# Designing a minibinder against a Chloroflexota nuclease domain

The site on this target mixes oily side chains with charged ones. Leucine, proline, alanine and phenylalanine lie among arginines and acidic residues on a mostly helical surface, so a binder has to cover nonpolar patches while accommodating charges that are costly to take out of water. The target is a Phage-Barnase-EndoU-ColicinE5/D-RelE like nuclease 2 domain-containing protein from Chloroflexota, and the sequence used may be only one domain of it.

Target sequence: MVLNEGDGPRRFVDERGNEVRLSDERLRHILRRHPEMAFQAHRFAETLAEPDAIAPSRSRPAVRLYYRLYPDLRGRNRYVCIVVKQERGYSFILTAYLDRRIKEE

Starting minibinder, 93 residues: MERLSPGELRSLFEAFWLLLEGAIRSTGRAARKFDRAMEELLRLMEPYFSREERERLAFAYWEAAARGPAMTREQRRRLRRELEEFFRAAGRR

Modelled complex:
Amino acid sequence: MVLNEGDGPRRFVDERGNEVRLSDERLRHILRRHPEMAFQAHRFAETLAEPDAIAPSRSRPAVRLYYRLYPDLRGRNRYVCIVVKQERGYSFILTAYLDRRIKEE
Amino acid sequence: MERLSPGELRSLFEAFWLLLEGAIRSTGRAARKFDRAMEELLRLMEPYFSREERERLAFAYWEAAARGPAMTREQRRRLRRELEEFFRAAGRR
Repeated sequence: MVLNEGDGPRRFVDERGNEVRLSDERLRHILRRHPEMAFQAHRFAETLAEPDAIAPSRSRPAVRLYYRLYPDLRGRNRYVCIVVKQERGYSFILTAYLDRRIKEE
Repeated sequence: MERLSPGELRSLFEAFWLLLEGAIRSTGRAARKFDRAMEELLRLMEPYFSREERERLAFAYWEAAARGPAMTREQRRRLRRELEEFFRAAGRR
């Protein structure tokens, strides 16, 4: 698919059946901030649908962090973390990165 | 040289293309952010791609970024197909 011609956002379904979306522009932002995610975008669907944990954001009430462990990842950061903003109708991925542990609080 | 899974290769091709496309559409500070991101991506590719392969990708990026808006849609489609095949070929070795 040519990414610059017509571009409905990528769409996912989370563990509760809620629609979560990711635009190309948002994914470019993620890749600039967290370049390790260049190897991991294919894991977003599984992480949202079958997370190991979902944590709240301490600073942003409508934000949830979806974590899934991938033991085969290289290095110490083996959790995929997807940061999702909840909205009416559907939600958006704000960012994603690899983390060494689930951050709860 | 380490191997990437088919999923990782697909993710990587798409990431490379999204960054290249972002650079084509950008000028000034925004374009430099894409350049920096591409440099880091190529560094992360070192365990998986030979120096020659990474240099070919870097050249493709810099040539496209230099052309910028002057690239026609057909030229962009052709480049995308070539890059997609490059990543597919890398997965077969």

All structures and binding effects described here come from computed models of the complex, and none has been measured.

The starting binder meets the target with two helices and nearby loops. Its first helix runs from the target's His42, past Ala38 and Leu31, to Arg28. Its second helix lies against the target's Arg28, Arg32, Pro35 and Phe39, and its loops reach the target's Phe39 and Arg74. Each mutant makes one substitution in the best design so far, which at first is this starting design.

1. With Phe34Ile in place, predicted binding is far weaker than for the starting design. Phe34, on the binder's second helix, rests against the target's Arg28 and Arg32, and an aromatic ring is a good partner for the long side chain and flat tip of arginine. Isoleucine is shorter and branches near the backbone, so it may fit this spot poorly. The mutant cannot be placed reliably on the target, however, and its contacts are unknown.

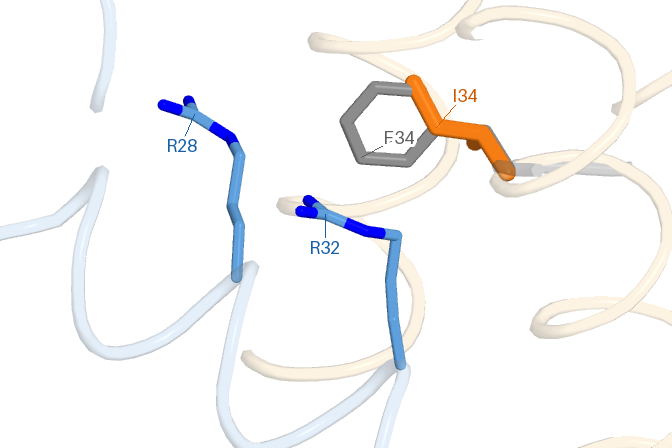
Phe34Ile laid onto the earlier design's pose, with the old side chain in gray, the new one in orange, and target Arg28 and Arg32 in blue. Throughout, dashed lines are the polar contacts of just the one model drawn; the description keeps to bonds found in a majority of the models.

2. The Leu18His substitution is predicted to hurt binding severely. Leu18, on the binder's first helix, nestles among the target's Leu3, Asp24, Leu27, Arg28 and Leu31, and its backbone forms a hydrogen bond to that arginine. With histidine, no trustworthy arrangement of the complex emerges. A polar ring is probably a poor replacement in a patch lined with leucines.

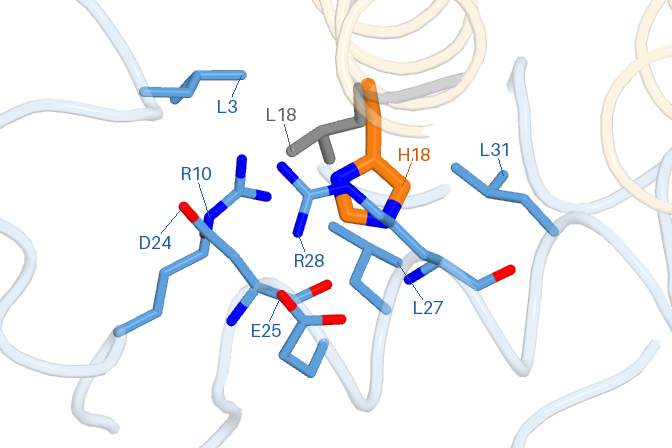
Leu18His laid onto the earlier design's pose, among target residues including Leu3, Asp24, Leu27, Arg28 and Leu31.

3. Phe34Thr leaves modelled engagement of the target comparable to that of the starting design. The ring's packing against the target's Arg28 and Arg32 gives way to a hydrogen bond from threonine to Arg32, which may make up for the loss. Threonine branches just as isoleucine does, so branching alone cannot explain the isoleucine result. With no clear gain, the binder keeps Phe34.

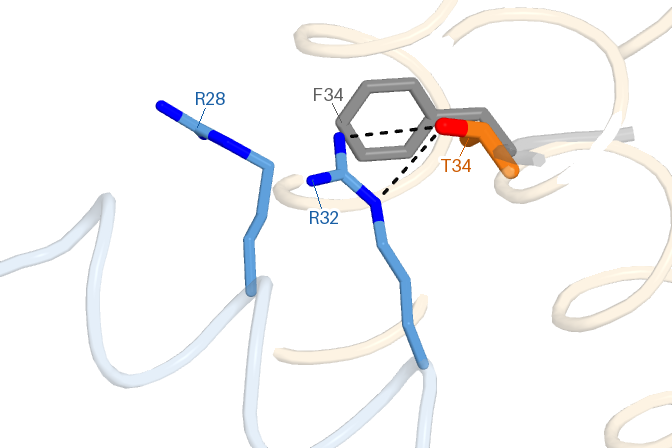
Phe34Thr beside target Arg28 and Arg32.

4. Computed against the starting design, Glu40Met is negative for binding. Glu40, on the binder's second helix, leans on the target's Pro35. Methionine might seem a natural partner for a nonpolar proline ring, but the mutant has no dependable pose, so there are no new contacts to explain the decline. Simply replacing this charge with an oily chain does not appear to help.

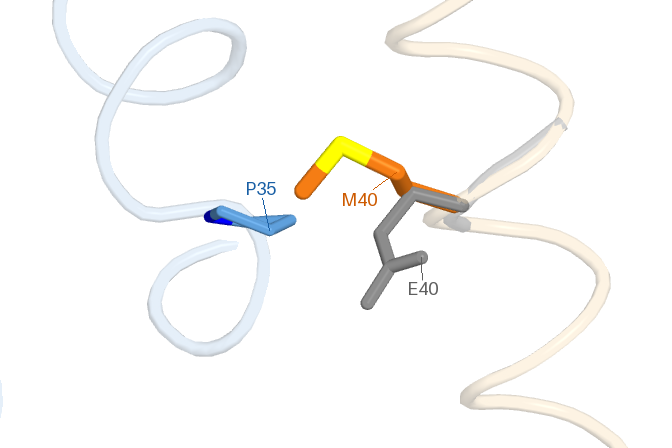
Glu40Met laid onto the earlier design's pose, next to target Pro35.

5. With Leu18Asp, binding is expected to be weaker than for the starting design. Aspartate keeps none of leucine's contacts around the target's Leu27 and Leu31, and the binder sits differently on the target. Burying a carboxylate among leucines, close to the target's acidic Asp24, is likely to be costly. Together with the histidine mutant, this suggests that binder position 18 needs a nonpolar side chain.

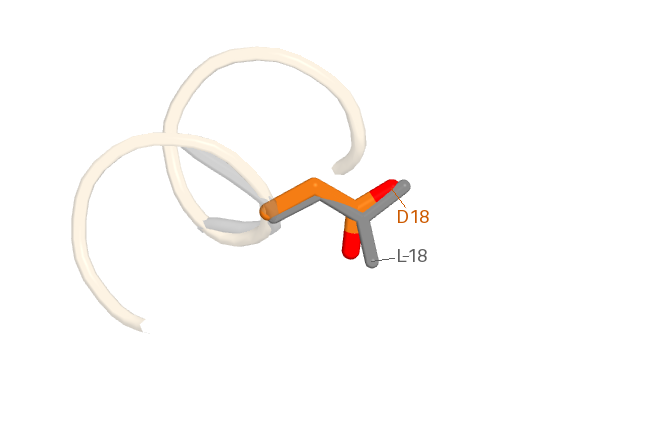
Leu18Asp, with the old binder laid onto the new pose and no target residue close enough to draw.

6. The Leu41Tyr substitution sharply reduces predicted binding. Leu41, on the binder's second helix, only grazes the target's Ala38 and Phe39, and the tyrosine mutant yields no reliable complex. Light contact does not necessarily mean spare room: the larger ring may crowd the interface or disturb the packing of the binder's own helices.

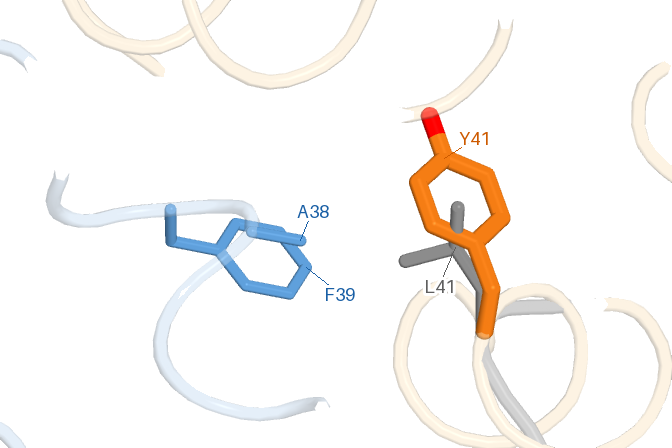
Leu41Tyr laid onto the earlier design's pose, near target Ala38 and Phe39.

7. Arg67Ala improves modelled engagement relative to the starting design. Position 67 is on the binder's third helix, where neither arginine nor alanine has a lasting contact with the target. Elsewhere, the binder's Lys33 now comes near the target's Arg32, a pairing of like charges that would not be expected to help. The contacts therefore do not explain the gain. Ala67 is carried forward, and this mutant becomes the best design so far.

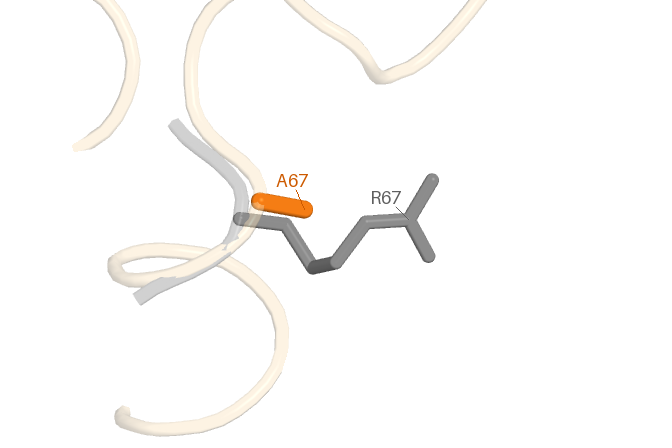
Arg67Ala, with no target residue close enough to draw.

8. Compared with the best design so far, Gly7Pro lowers computed binding. Gly7, on the binder's first helix, makes a backbone hydrogen bond to the target's His42, whereas proline only presses against that histidine. The binder's Ser11 also loses its hydrogen bond to the backbone of the target's Ala41, and binder Lys33 is no longer near target Arg32. The added ring may shift the helix enough to spoil these hydrogen bonds. Gly7 stays.

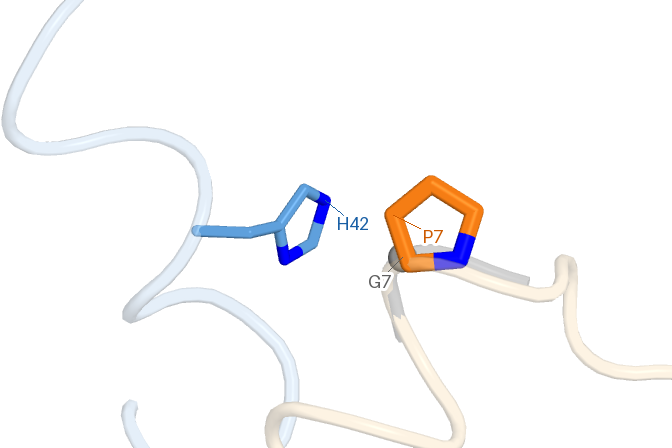
Gly7Pro beside target His42.

9. With Glu40Lys in place, predicted binding is far stronger than for the best design so far. Lysine lies against the target's Pro35 as glutamate did, and the close approach of binder Lys33 to target Arg32 disappears. Since methionine also removed the negative charge and fared poorly, the positive charge itself may matter. Attraction to the target's neighbouring Glu36 is one possibility, although no salt bridge appears in the model. Lys40 joins Ala67 in the best design so far.

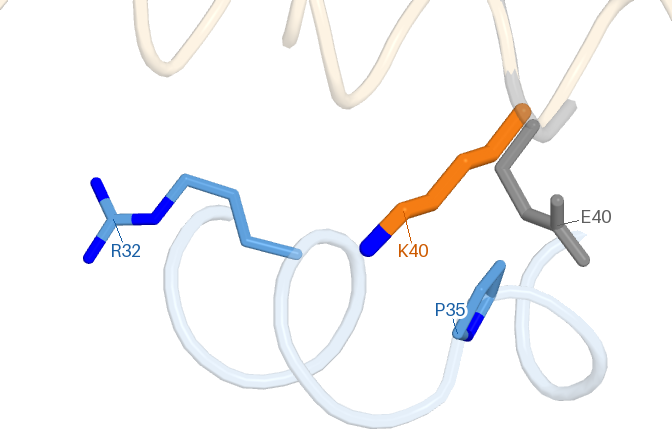
Glu40Lys with target Arg32 and Pro35.

10. The Glu14Ile substitution is computed to hurt binding badly. Glu14, on the binder's first helix, forms a salt bridge with the target's Arg10. Isoleucine has no charge to offer that arginine, and the mutant's position on the target is uncertain. Loss of the ion pair is a likely cause.

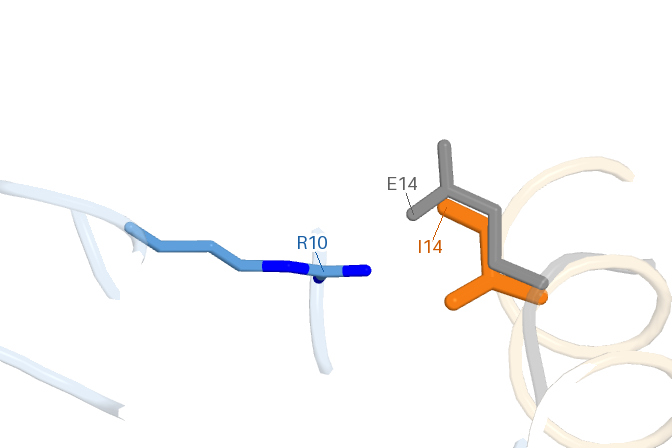
Glu14Ile laid onto the earlier design's pose, near target Arg10.

11. Phe34Leu reduces modelled engagement relative to the best design so far. In that design the binder's Phe34 rests on the target's Arg28, whereas leucine finds no consistent partner and the binder adopts another pose. Both aliphatic replacements have now lost ground while threonine held level, so hydrophobicity alone seems insufficient. The target's arginines may prefer either an aromatic face or a hydrogen-bonding group.

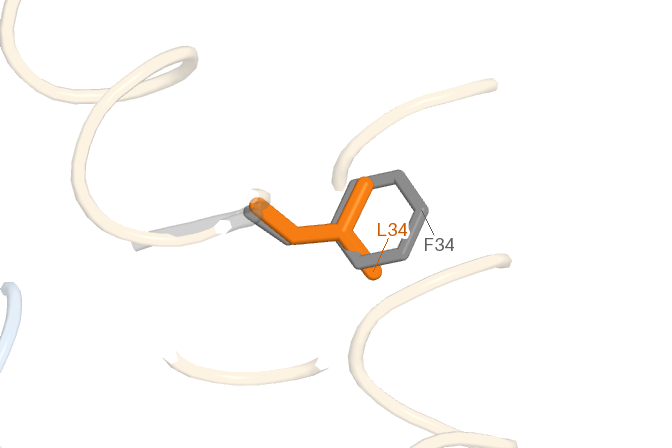
Phe34Leu, with the old binder laid onto the new pose and no target residue close enough to draw.

12. Computed against the best design so far, Glu14Asp is strongly negative for binding. Aspartate still forms the salt bridge with the target's Arg10, so the contacts alone do not account for the drop. Its side chain is one methylene shorter, and it may reach the arginine only with poorer geometry; it also favors helices less than glutamate does. Keeping a charge does not guarantee that a substitution is harmless.

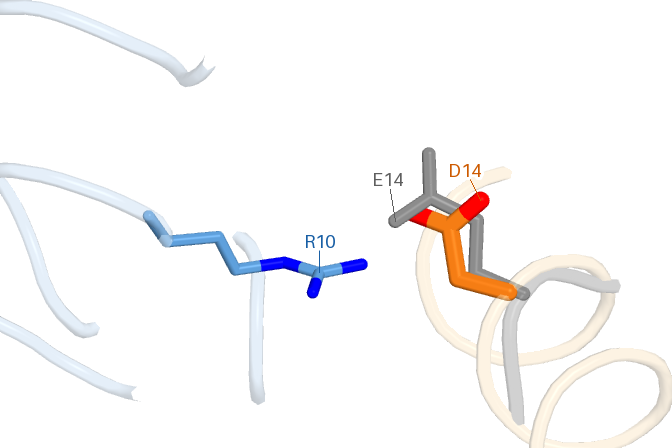
Glu14Asp beside target Arg10.

13. With Gly7His, binding is predicted to be far weaker than for the best design so far. As with proline, side-chain packing on the target's His42 replaces the backbone hydrogen bond. The binder's Ser11 loses both its contact with target Phe39 and its hydrogen bond to the backbone of target Ala41. Other changes look favorable: binder Arg25 forms a salt bridge with target Glu25, binder Leu41 and Leu44 meet target Ala38 and Glu36 respectively, and binder Glu21 is no longer close to the like-charged target Asp24. These apparently cannot offset the disturbed fit around binder positions 7 and 11.

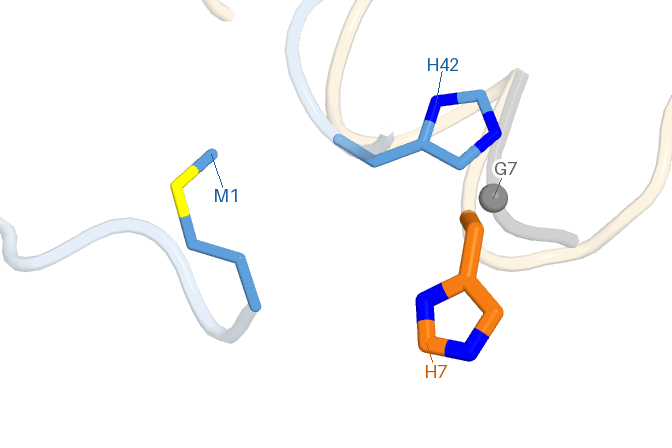
Gly7His with target Met1 and His42.

14. The Glu39Arg substitution helps predicted binding. Position 39 is on the binder's second helix, and neither side chain holds a contact with the target, so the interface offers no direct explanation. Like Glu40Lys next door, it turns a negative charge positive, which hints at a longer-range electrostatic effect or at a change within the binder. Arg39 is kept alongside Lys40 and Ala67.

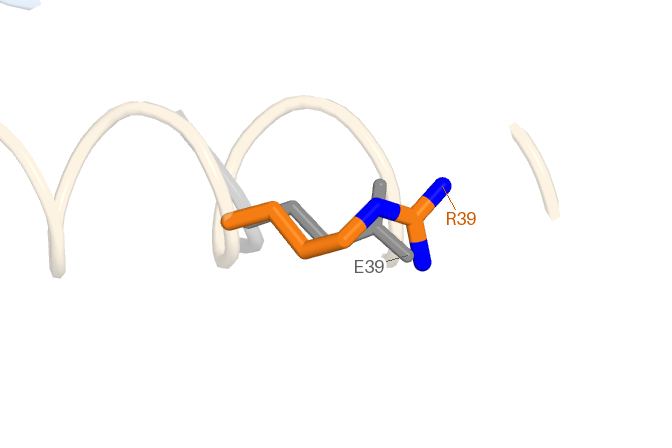
Glu39Arg, with no target residue close enough to draw.

15. Arg10Leu in the binder reduces modelled engagement relative to the best design so far. This arginine, on the first helix, only brushes the target's His42, and leucine makes no persistent contact at all. So small a difference hardly explains the result, though the lost positive charge or a newly exposed oily side chain might contribute. The binder keeps its arginine.

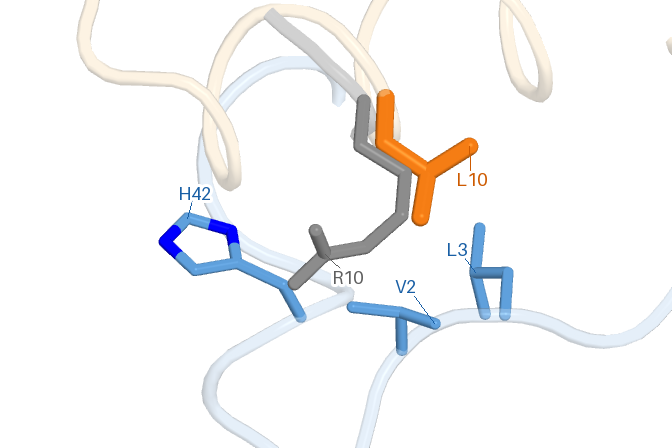
Binder Arg10Leu with target Val2, Leu3 and His42.

16. Set against the best design so far, Gly7Asn lowers computed binding. Asparagine lies against the target's His42 without glycine's backbone hydrogen bond, and the binder's Ser11 loses its packing and hydrogen bond with target Ala41. Binder Leu44 gains a contact with target Glu36, and binder Glu21 is no longer near target Asp24. Three very different replacements have now cost the same hydrogen bonds, which suggests that glycine's lack of a side chain lets the helix sit close. Gly7 is retained.

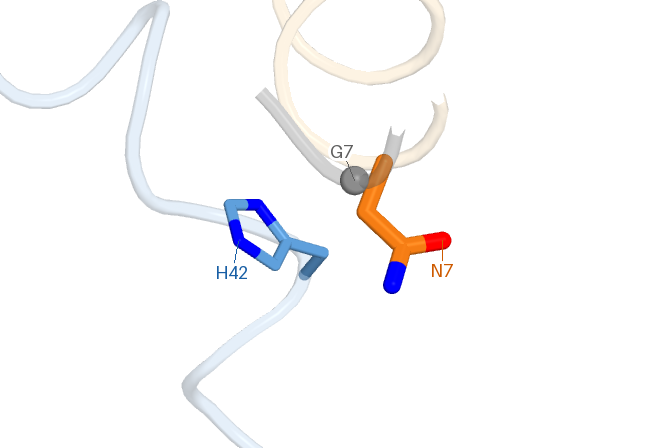
Gly7Asn beside target His42.

The best design overall is mutant 14, which carries Glu39Arg, Glu40Lys and Arg67Ala. It is predicted to bind far better than the starting design, and its interface is modelled with confidence.

Final sequence: MERLSPGELRSLFEAFWLLLEGAIRSTGRAARKFDRAMRKLLRLMEPYFSREERERLAFAYWEAAAAGPAMTREQRRRLRRELEEFFRAAGRR

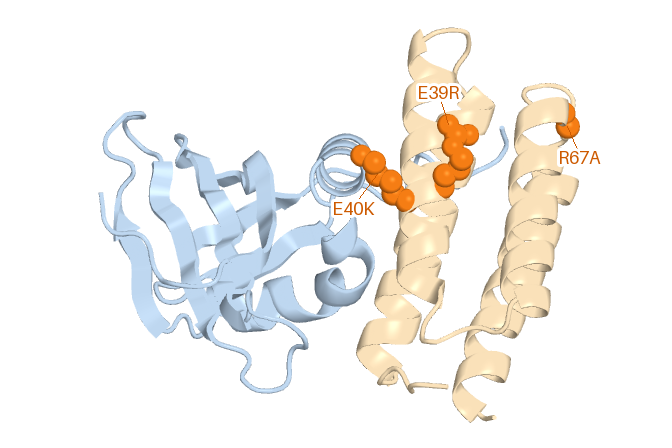
The whole final complex, with the target in pale blue, the binder in pale orange, and the side chains from Glu39Arg, Glu40Lys and Arg67Ala as orange spheres.

For this target, the predictions favor a first helix with glycine at position 7 beside the target's His42, glutamate at 14 to reach the target's Arg10, and leucine at 18 in the patch around the target's Leu27 and Leu31. They also appear to favor preserving the hydrogen bond from binder Ser11 to target Ala41. On the second helix, they favor phenylalanine at 34 against the target's arginines, with threonine tolerated, along with lysine at 40 by the target's Pro35 and leucine over tyrosine at 41. The binder's Glu2, Leu4, Leu12, Leu44 and Tyr48 extend the interface around the target's Phe39 and Arg74, but their preferences are untested. Away from direct contact, Arg39 and Ala67 in the binder are favored for reasons that remain uncertain.

The predictions argue against adding a side chain at binder position 7, shortening or removing the acid at 14, placing a polar group at 18, using leucine or isoleucine at 34, and introducing leucine at 10 or methionine at 40. Overall, they favor leaving the close contacts of the first helix intact and putting positive charge at positions 39 and 40 of the second.